# Substitutions in a minibinder against UPF0225 protein ETU37_19980

The target is the bacterial UPF0225 protein ETU37_19980.

Target sequence: MGEPCPCGSGGPYVACCDPLHDGGAAATAEALMRSRYAAYALDRTDYVFRTWHPRTRPDDLTSAPMTWLGLDVLRTEDGGPDDDTGVVEFVARYQGPRGVERVHEVSRFERRAGRWVYVDGVVS

Starting binder sequence: QSVEGMTKEQLEALEFQLLFAVAKKLGPKDLPIMKLISDYVEILVEDDDSVYSKEQKEEAKKMLNFFIKKFLN

This is the structural model for those sequences.
């Protein structure tokens, strides 16, 4: 019961990213990254804002209403429950005007006041 | 509750609380007030005393205390 989580974890949204969108803290950098993807897919701009480190957050987070088609996490480096930094490499897909488009990014994460937040990434 | 005497970590934790509370009360897309809250916290957590004036720091304290009363009570 319940809709699949957009993050691709295999579980329903209410048991995956919903608790994080509702104020819970992600246990790992990967969980944070997946929850941010789900927030983009569900147009939860507040979550994108509050999980972006203020040092690196763009001044304007208004985004086009993309139709996200899937997420594949390729690797992680650190980012575990006892770490203070982490790296997640992923590919996300969305519906473009001429077909499926891809975003490939190596993203950096840090703890801020005990919570994982996105810092920045290298898109390729 | 007030921001006087809060550490950097306490101010950053307060920011998370305020941003979540704003989204709950005003909806997920009221980004101008979220940015204002975030900017005031950045003023108070800045380690370099030459970056922000005494007046800017006092305004940040006043406004964050107002937001605490408005959104966390």
């Amino acid at each position: 019961m319940g809709e699949p989580c957009p993050c691709g974890s295999g579980g329903p949204y209410v048991a995956c990213c919903d608790p994080l969108h509702d104020g819970g803290a992600a246990a790992t950098a990967e969980a944070l990254m997946r929850s941010r993807y789900a927030a983009y897919a569900l147009d939860r701009t507040d979550y994108v804002f509050r999980t972006w480190h203020p040092r690196t957050r763009p001044d304007d987070l208004t985004s086009a209403p993309m139709t996200w088609l899937g997420l594949d996490v390729l690797r992680t480096e650190d980012g575990g429950p006892d770490d203070d930094t982490g790296v997640v490499e992923f590919v996300a897909r969305y519906q473009g005007p001429r077909g499926v488009e891809r975003v490939h990014e190596v993203s950096r994460f840090e703890r801020r006041a005990g919570r994982w937040v996105y810092v920045d990434g290298v898109v390729s | 509750q007030s921001v006087e005497g809060m550490t950097k970590e306490q101010l950053e934790a307060l920011e998370f609380q305020l941003l979540f509370a704003v989204a709950k009360k005003l909806g997920p897309k009221d980004l101008p007030i979220m940015k204002l809250i975030s900017d005031y916290v950045e003023i108070l957590v800045e380690d370099d005393d030459s970056v922000y004036s005494k007046e800017q720091k006092e305004e940040a304290k006043k406004m964050l205390n107002f937001f605490i009363k408005k959104f966390l009570n």

All structures and binding changes described here are computed by a model, not measured.

## Candidate 1

Problem: The starting binder has no reliably predicted position on the target, so its contacts are unknown. What does F20S, in its first helix, do?

Solution: The candidate underperforms in silico, and the starting design remains the baseline. The model still cannot place the binder, so no contacts explain the decline.

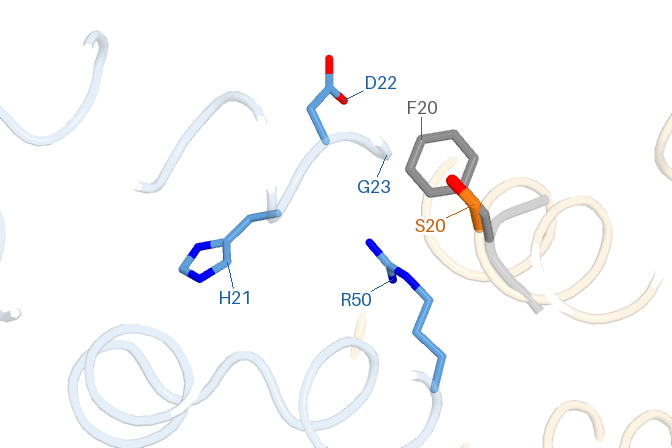
F20S near target His21, Asp22, Gly23 and Arg50, with the old side chain gray, the new one orange and target residues blue. Each close-up shows one of several predicted models, with close polar atoms joined by dashes; the text follows the consensus of the predictions, so the two can differ.

## Candidate 2

Problem: F20L/P28T changes binder Phe20 and the loop residue Pro28, neither with known contacts. How does it fare?

Solution: It comes out ahead in the prediction and becomes the baseline. The binder now has a defined position: Leu20 rests against target Gly23, while Thr28 meets target Arg44 and Asp46, forming a backbone-to-backbone hydrogen bond with the latter. Threonine has the backbone NH that proline lacks, which may help, but neither substitution is tested alone.

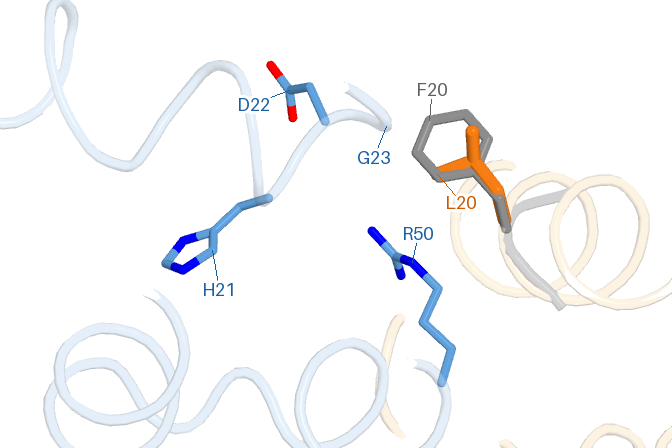
F20L near target His21, Asp22, Gly23 and Arg50.

## Candidate 3

Problem: Gln17, in the binder's first helix, makes no lasting target contact. What follows from Q17E?

Solution: It scores above the baseline and is kept. Glu17 also lacks a steady partner, though longer-range attraction to target Arg115 might contribute.

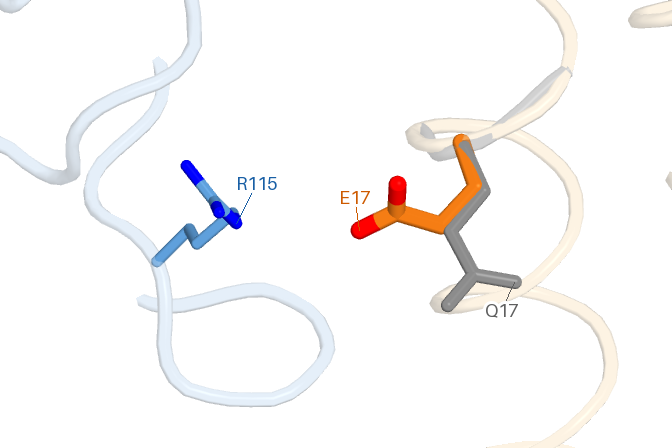
Q17E with target Arg115.

## Candidate 4

Problem: Q10E/L36Q alters one residue in each of the binder's first two helices, neither consistently touching the target. What happens?

Solution: This candidate is predicted to bind more tightly, and both substitutions carry forward. Neither new residue engages the target, so contacts leave the gain unexplained.

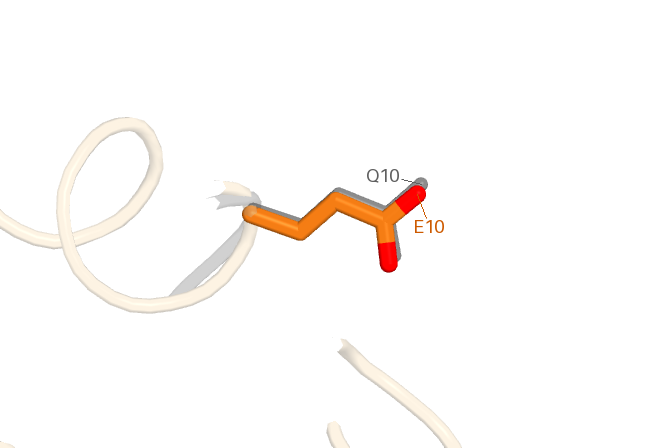
Q10E, with no target residue close enough to draw.

## Candidate 5

Problem: Binder Glu12 (first helix) and Glu42 (second helix) both form salt bridges with target Arg112, and Glu42 also touches target Pro54. What does E12Y/E42D do?

Solution: It scores far below the baseline and is dropped. Tyr12 still lies against Arg112, but both bridges vanish and the shorter Asp42 only grazes Pro54. These losses may matter in this baseline, though their effects cannot be separated.

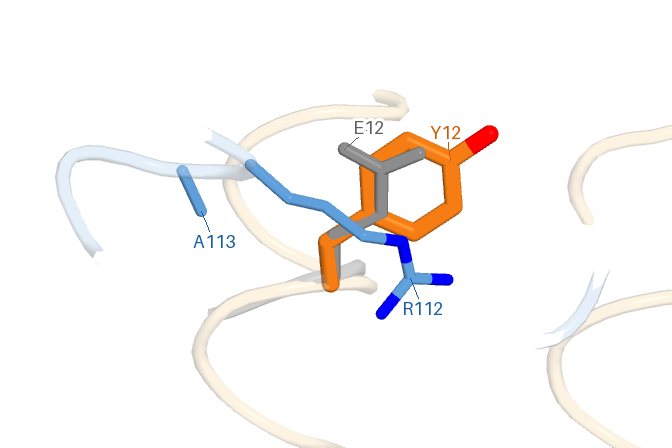
E12Y with target Arg112 and Ala113.

## Candidate 6

Problem: Met34, in the binder's second helix, contacts target Asp46 and Phe49, while binder loop residue Asp49 has no regular partner. How does M34A/D49E compare?

Solution: The prediction is about level, so the baseline stays. Ala34 still touches Phe49 and Glu49 remains unengaged. Binder residues 28 and 34 both lose their packing against Asp46, which seems dispensable here.

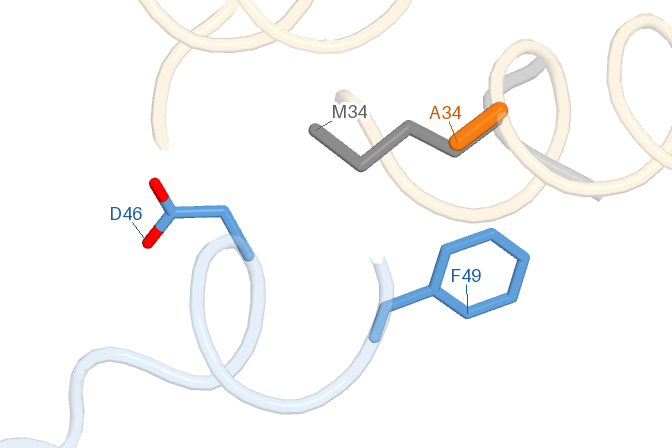
M34A with target Asp46 and Phe49.

## Candidate 7

Problem: Asp39, in the binder's second helix, has no persistent target contact. What does D39L bring?

Solution: It outperforms the baseline in silico by a wide margin and replaces it. Leu39 has no steady contact either. Elsewhere, binder Lys35 gains a hydrogen bond to the backbone of target Asp59, while binder Glu9 loses its packing against target Ala113, and binder Glu42 its packing against target Pro54 and bridge to target Arg112. Leucine favors helices more than aspartate does, so a steadier or repositioned helix is a plausible cause.

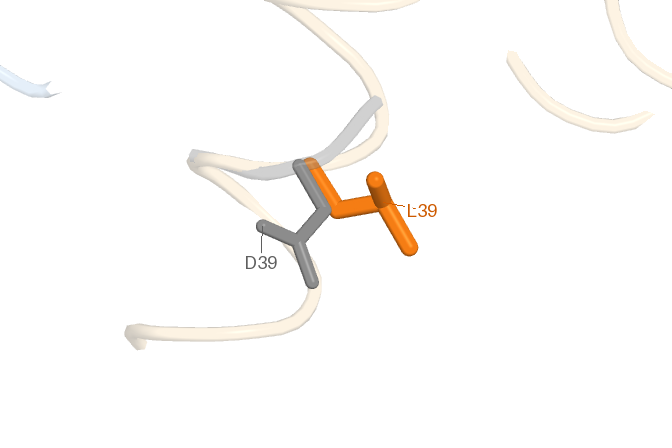
D39L, with no target residue close enough to draw.

## Candidate 8

Problem: Binder Lys35, in the second helix, lies against target Phe49 and hydrogen-bonds to the backbone of target Asp59. What does K35M do?

Solution: Predicted binding hardly moves, and the baseline stands. Met35 keeps the Phe49 contact without the hydrogen bond, and binder Glu9 regains packing against target Ala113. The bond appears unnecessary.

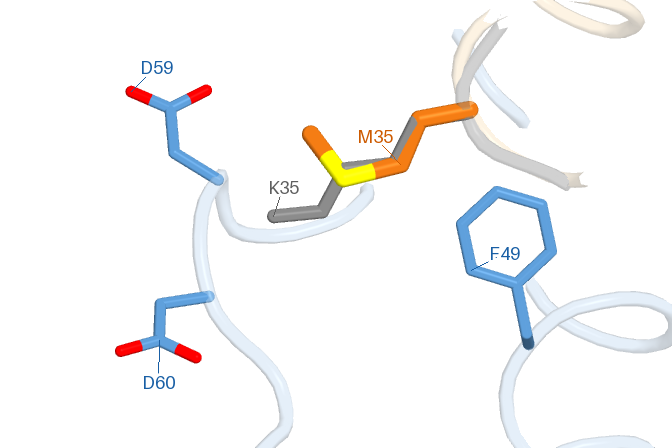
K35M with target Phe49, Asp59 and Asp60.

## Candidate 9

Problem: E12K reverses the charge of binder Glu12, a salt-bridge partner of target Arg112. What is the result?

Solution: It scores about even and is not adopted. Lys12 rests against Arg112 despite their like charges, and binder Lys24 loses its packing against target Asp22. This baseline apparently does not depend on the Glu12 bridge.

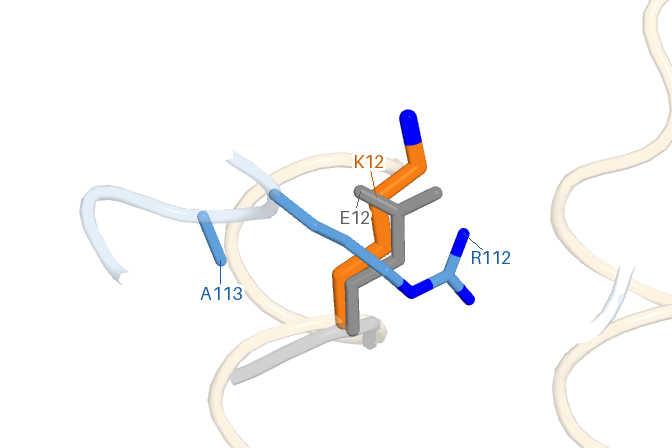
E12K with target Arg112 and Ala113.

## Candidate 10

Problem: K35H puts a ring where binder Lys35 meets target Phe49 and Asp59. How does it fare?

Solution: The prediction is essentially unchanged, so Lys35 stays. His35 touches both residues and preserves the hydrogen bond to the Asp59 backbone, while binder Leu31 loses contact with Phe49. The gain and loss of packing may offset each other.

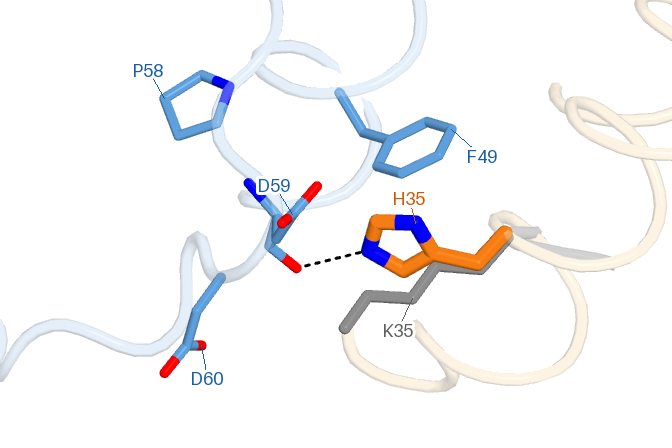
K35H with target Phe49, Pro58, Asp59 and Asp60.

## Candidate 11

Problem: Glu9, in the binder's first helix, only brushes target Ala113. What does E9Y change?

Solution: It roughly ties in silico and is set aside. Tyr9 settles against Ala113 and hydrogen-bonds to its backbone, so extra contact here seems to add little.

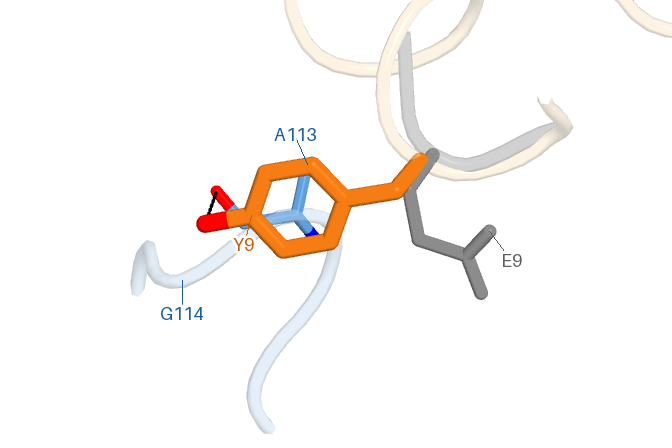
E9Y with target Ala113 and Gly114.

## Candidate 12

Problem: Binder Phe16, in the first helix, sits against target Arg112, Arg115 and Val117, while binder Lys35 contacts target Phe49 and Asp59. What does F16D/K35V do?

Solution: It is predicted to bind more weakly and is discarded. Asp16 forms salt bridges with target Arg50 and Arg115 but leaves Arg112 and Val117. Val35 retains only Phe49, and binder Leu20 gains contact with Arg50. The new bridges may not repay the lost aromatic packing, although Val35 could share the blame.

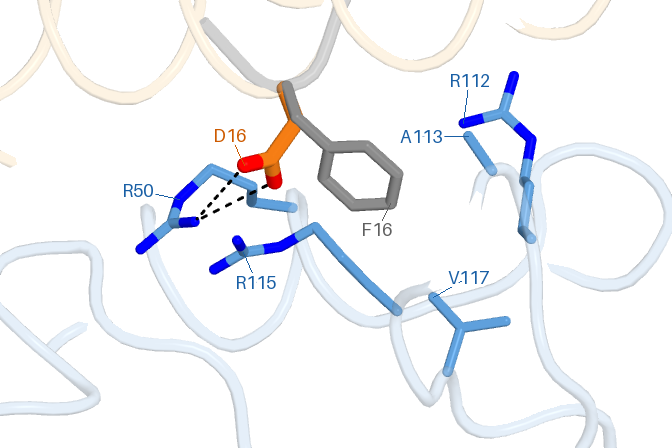
F16D with target Arg50, Arg112, Ala113, Arg115 and Val117.

## Candidate 13

Problem: Binder Glu12 pairs with target Arg112, and binder Leu31, in the second helix, touches target Thr45 and Phe49. How does E12Y/L31F compare?

Solution: It comes out behind in the prediction, leaving the baseline in place. Both aromatic residues keep the old packing partners, but the salt bridge goes, and binder Glu9 gains a hydrogen bond to the backbone of target Ala113. Since E12K is tolerated, ring bulk at either position is a likelier cause than lost charge.

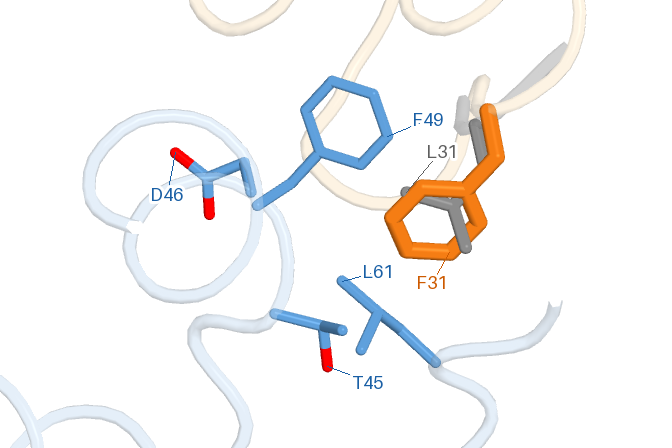
L31F with target Thr45, Asp46, Phe49 and Leu61.

## Candidate 14

Problem: F16K replaces the binder ring that contacts target Arg112, Arg115 and Val117. What follows?

Solution: The substitution is predicted to diminish binding sharply and is rejected. The model can no longer place the binder reliably. Removing the ring while bringing positive charge near two arginines probably disrupts an anchor.

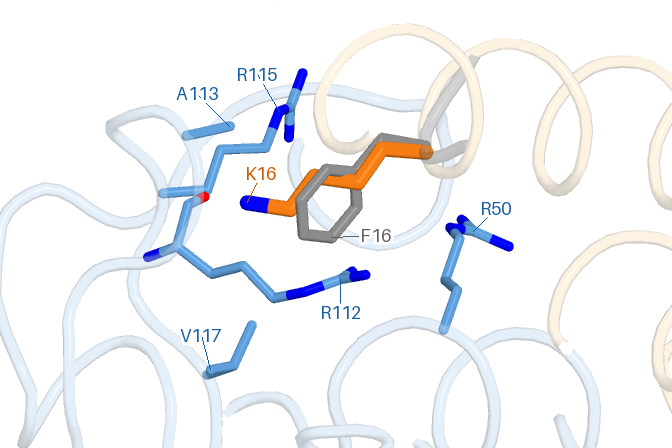
F16K laid onto the baseline's pose, with target Arg50, Arg112, Ala113, Arg115 and Val117.

## Candidate 15

Problem: Binder loop residue Lys29 meets target Asp43 through packing, a salt bridge and a hydrogen bond to its backbone. What does K29R do?

Solution: Modelled binding holds steady, and Lys29 is retained. Arg29 keeps the packing and bridge without the hydrogen bond, suggesting that either positive side chain serves.

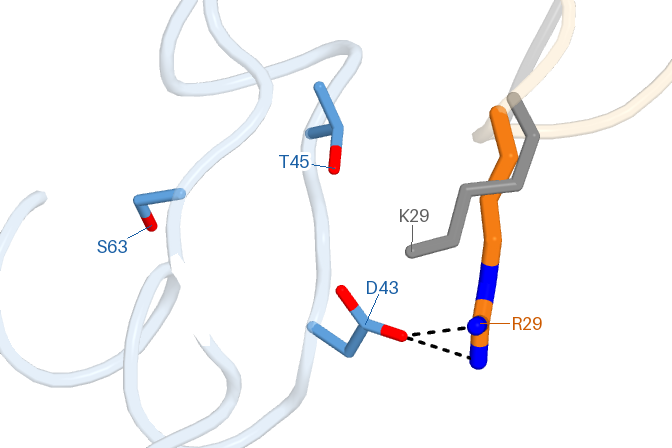
K29R with target Asp43, Thr45 and Ser63.

## Candidate 16

Problem: Binder Glu12 bridges to target Arg112, and binder Met34 touches target Asp46 and Phe49. How does E12Q/M34T fare?

Solution: It underperforms heavily in silico and is dropped. Gln12 touches Arg112 without a bridge, and Thr34 keeps only Phe49. Binder Glu9 gains packing against target Ala113, while binder Glu42 meets target Pro54 and bridges to target Arg55. Similar losses are tolerated in candidates 6 and 9, so contacts explain little. Beta-branched threonine may unsettle the helix, but it is not tested alone.

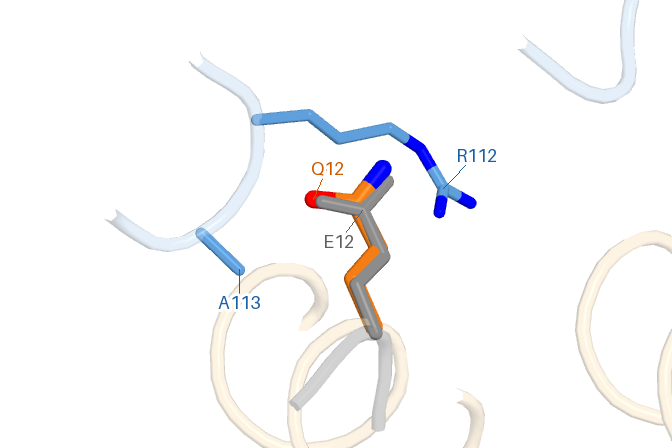
E12Q with target Arg112 and Ala113.

## Candidate 17

Problem: Lys24, in the binder's first helix, lies against target Asp22 and hydrogen-bonds to its backbone. What does K24H do?

Solution: It scores on a par with the baseline, which stays. His24 only skims Asp22, implying that this contact contributes little.

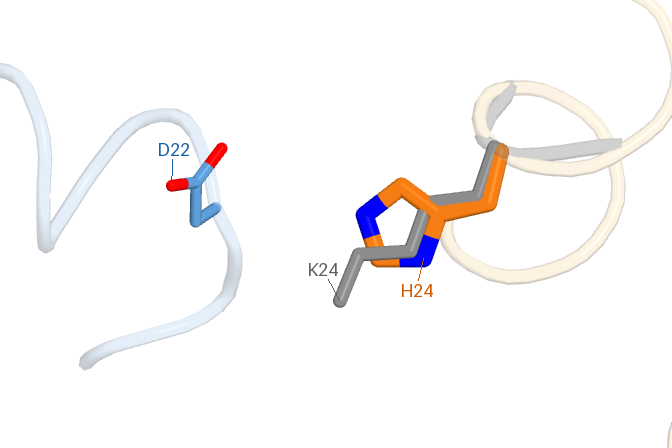
K24H with target Asp22.

## What the predictions favor

The best design is candidate 7, which carries Q10E/Q17E/F20L/P28T/L36Q/D39L. It scores far above the start and has a confidently predicted interface.

Final binder sequence: QSVEGMTKEELEALEFELLLAVAKKLGTKDLPIMKQISLYVEILVEDDDSVYSKEQKEEAKKMLNFFIKKFLN

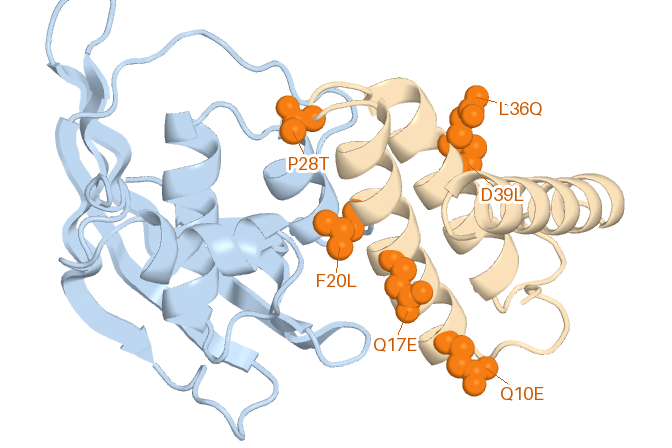
The whole final complex, with the target pale blue, the binder pale orange and side chains that differ from the start as orange spheres.

In the binder's first helix, the predictions favor aromatic Phe16 against target Arg112, Arg115 and Val117. Nonpolar Leu19 meets target Phe49 and Arg50, and small Ala23 meets target Asp46, though neither is varied. Binder Glu12 and Glu15 bridge to Arg112, but lysine also serves at position 12.

Binder Leu20 and Thr28 are favored as a pair, contacting target Gly23, Arg44 and Asp46, while a positive residue at binder position 29 suits target Asp43. In the second helix, Leu31, Met34, Lys35 and Ser38 gather around target Phe49, with methionine or histidine tolerated at 35. Away from direct contact, the predictions favor binder Glu17, the Glu10 and Gln36 pair, and especially Leu39.

They disfavor charged residues at binder position 16, most clearly lysine, as well as serine at 20 and the combinations E12Y/E42D, E12Y/L31F and E12Q/M34T.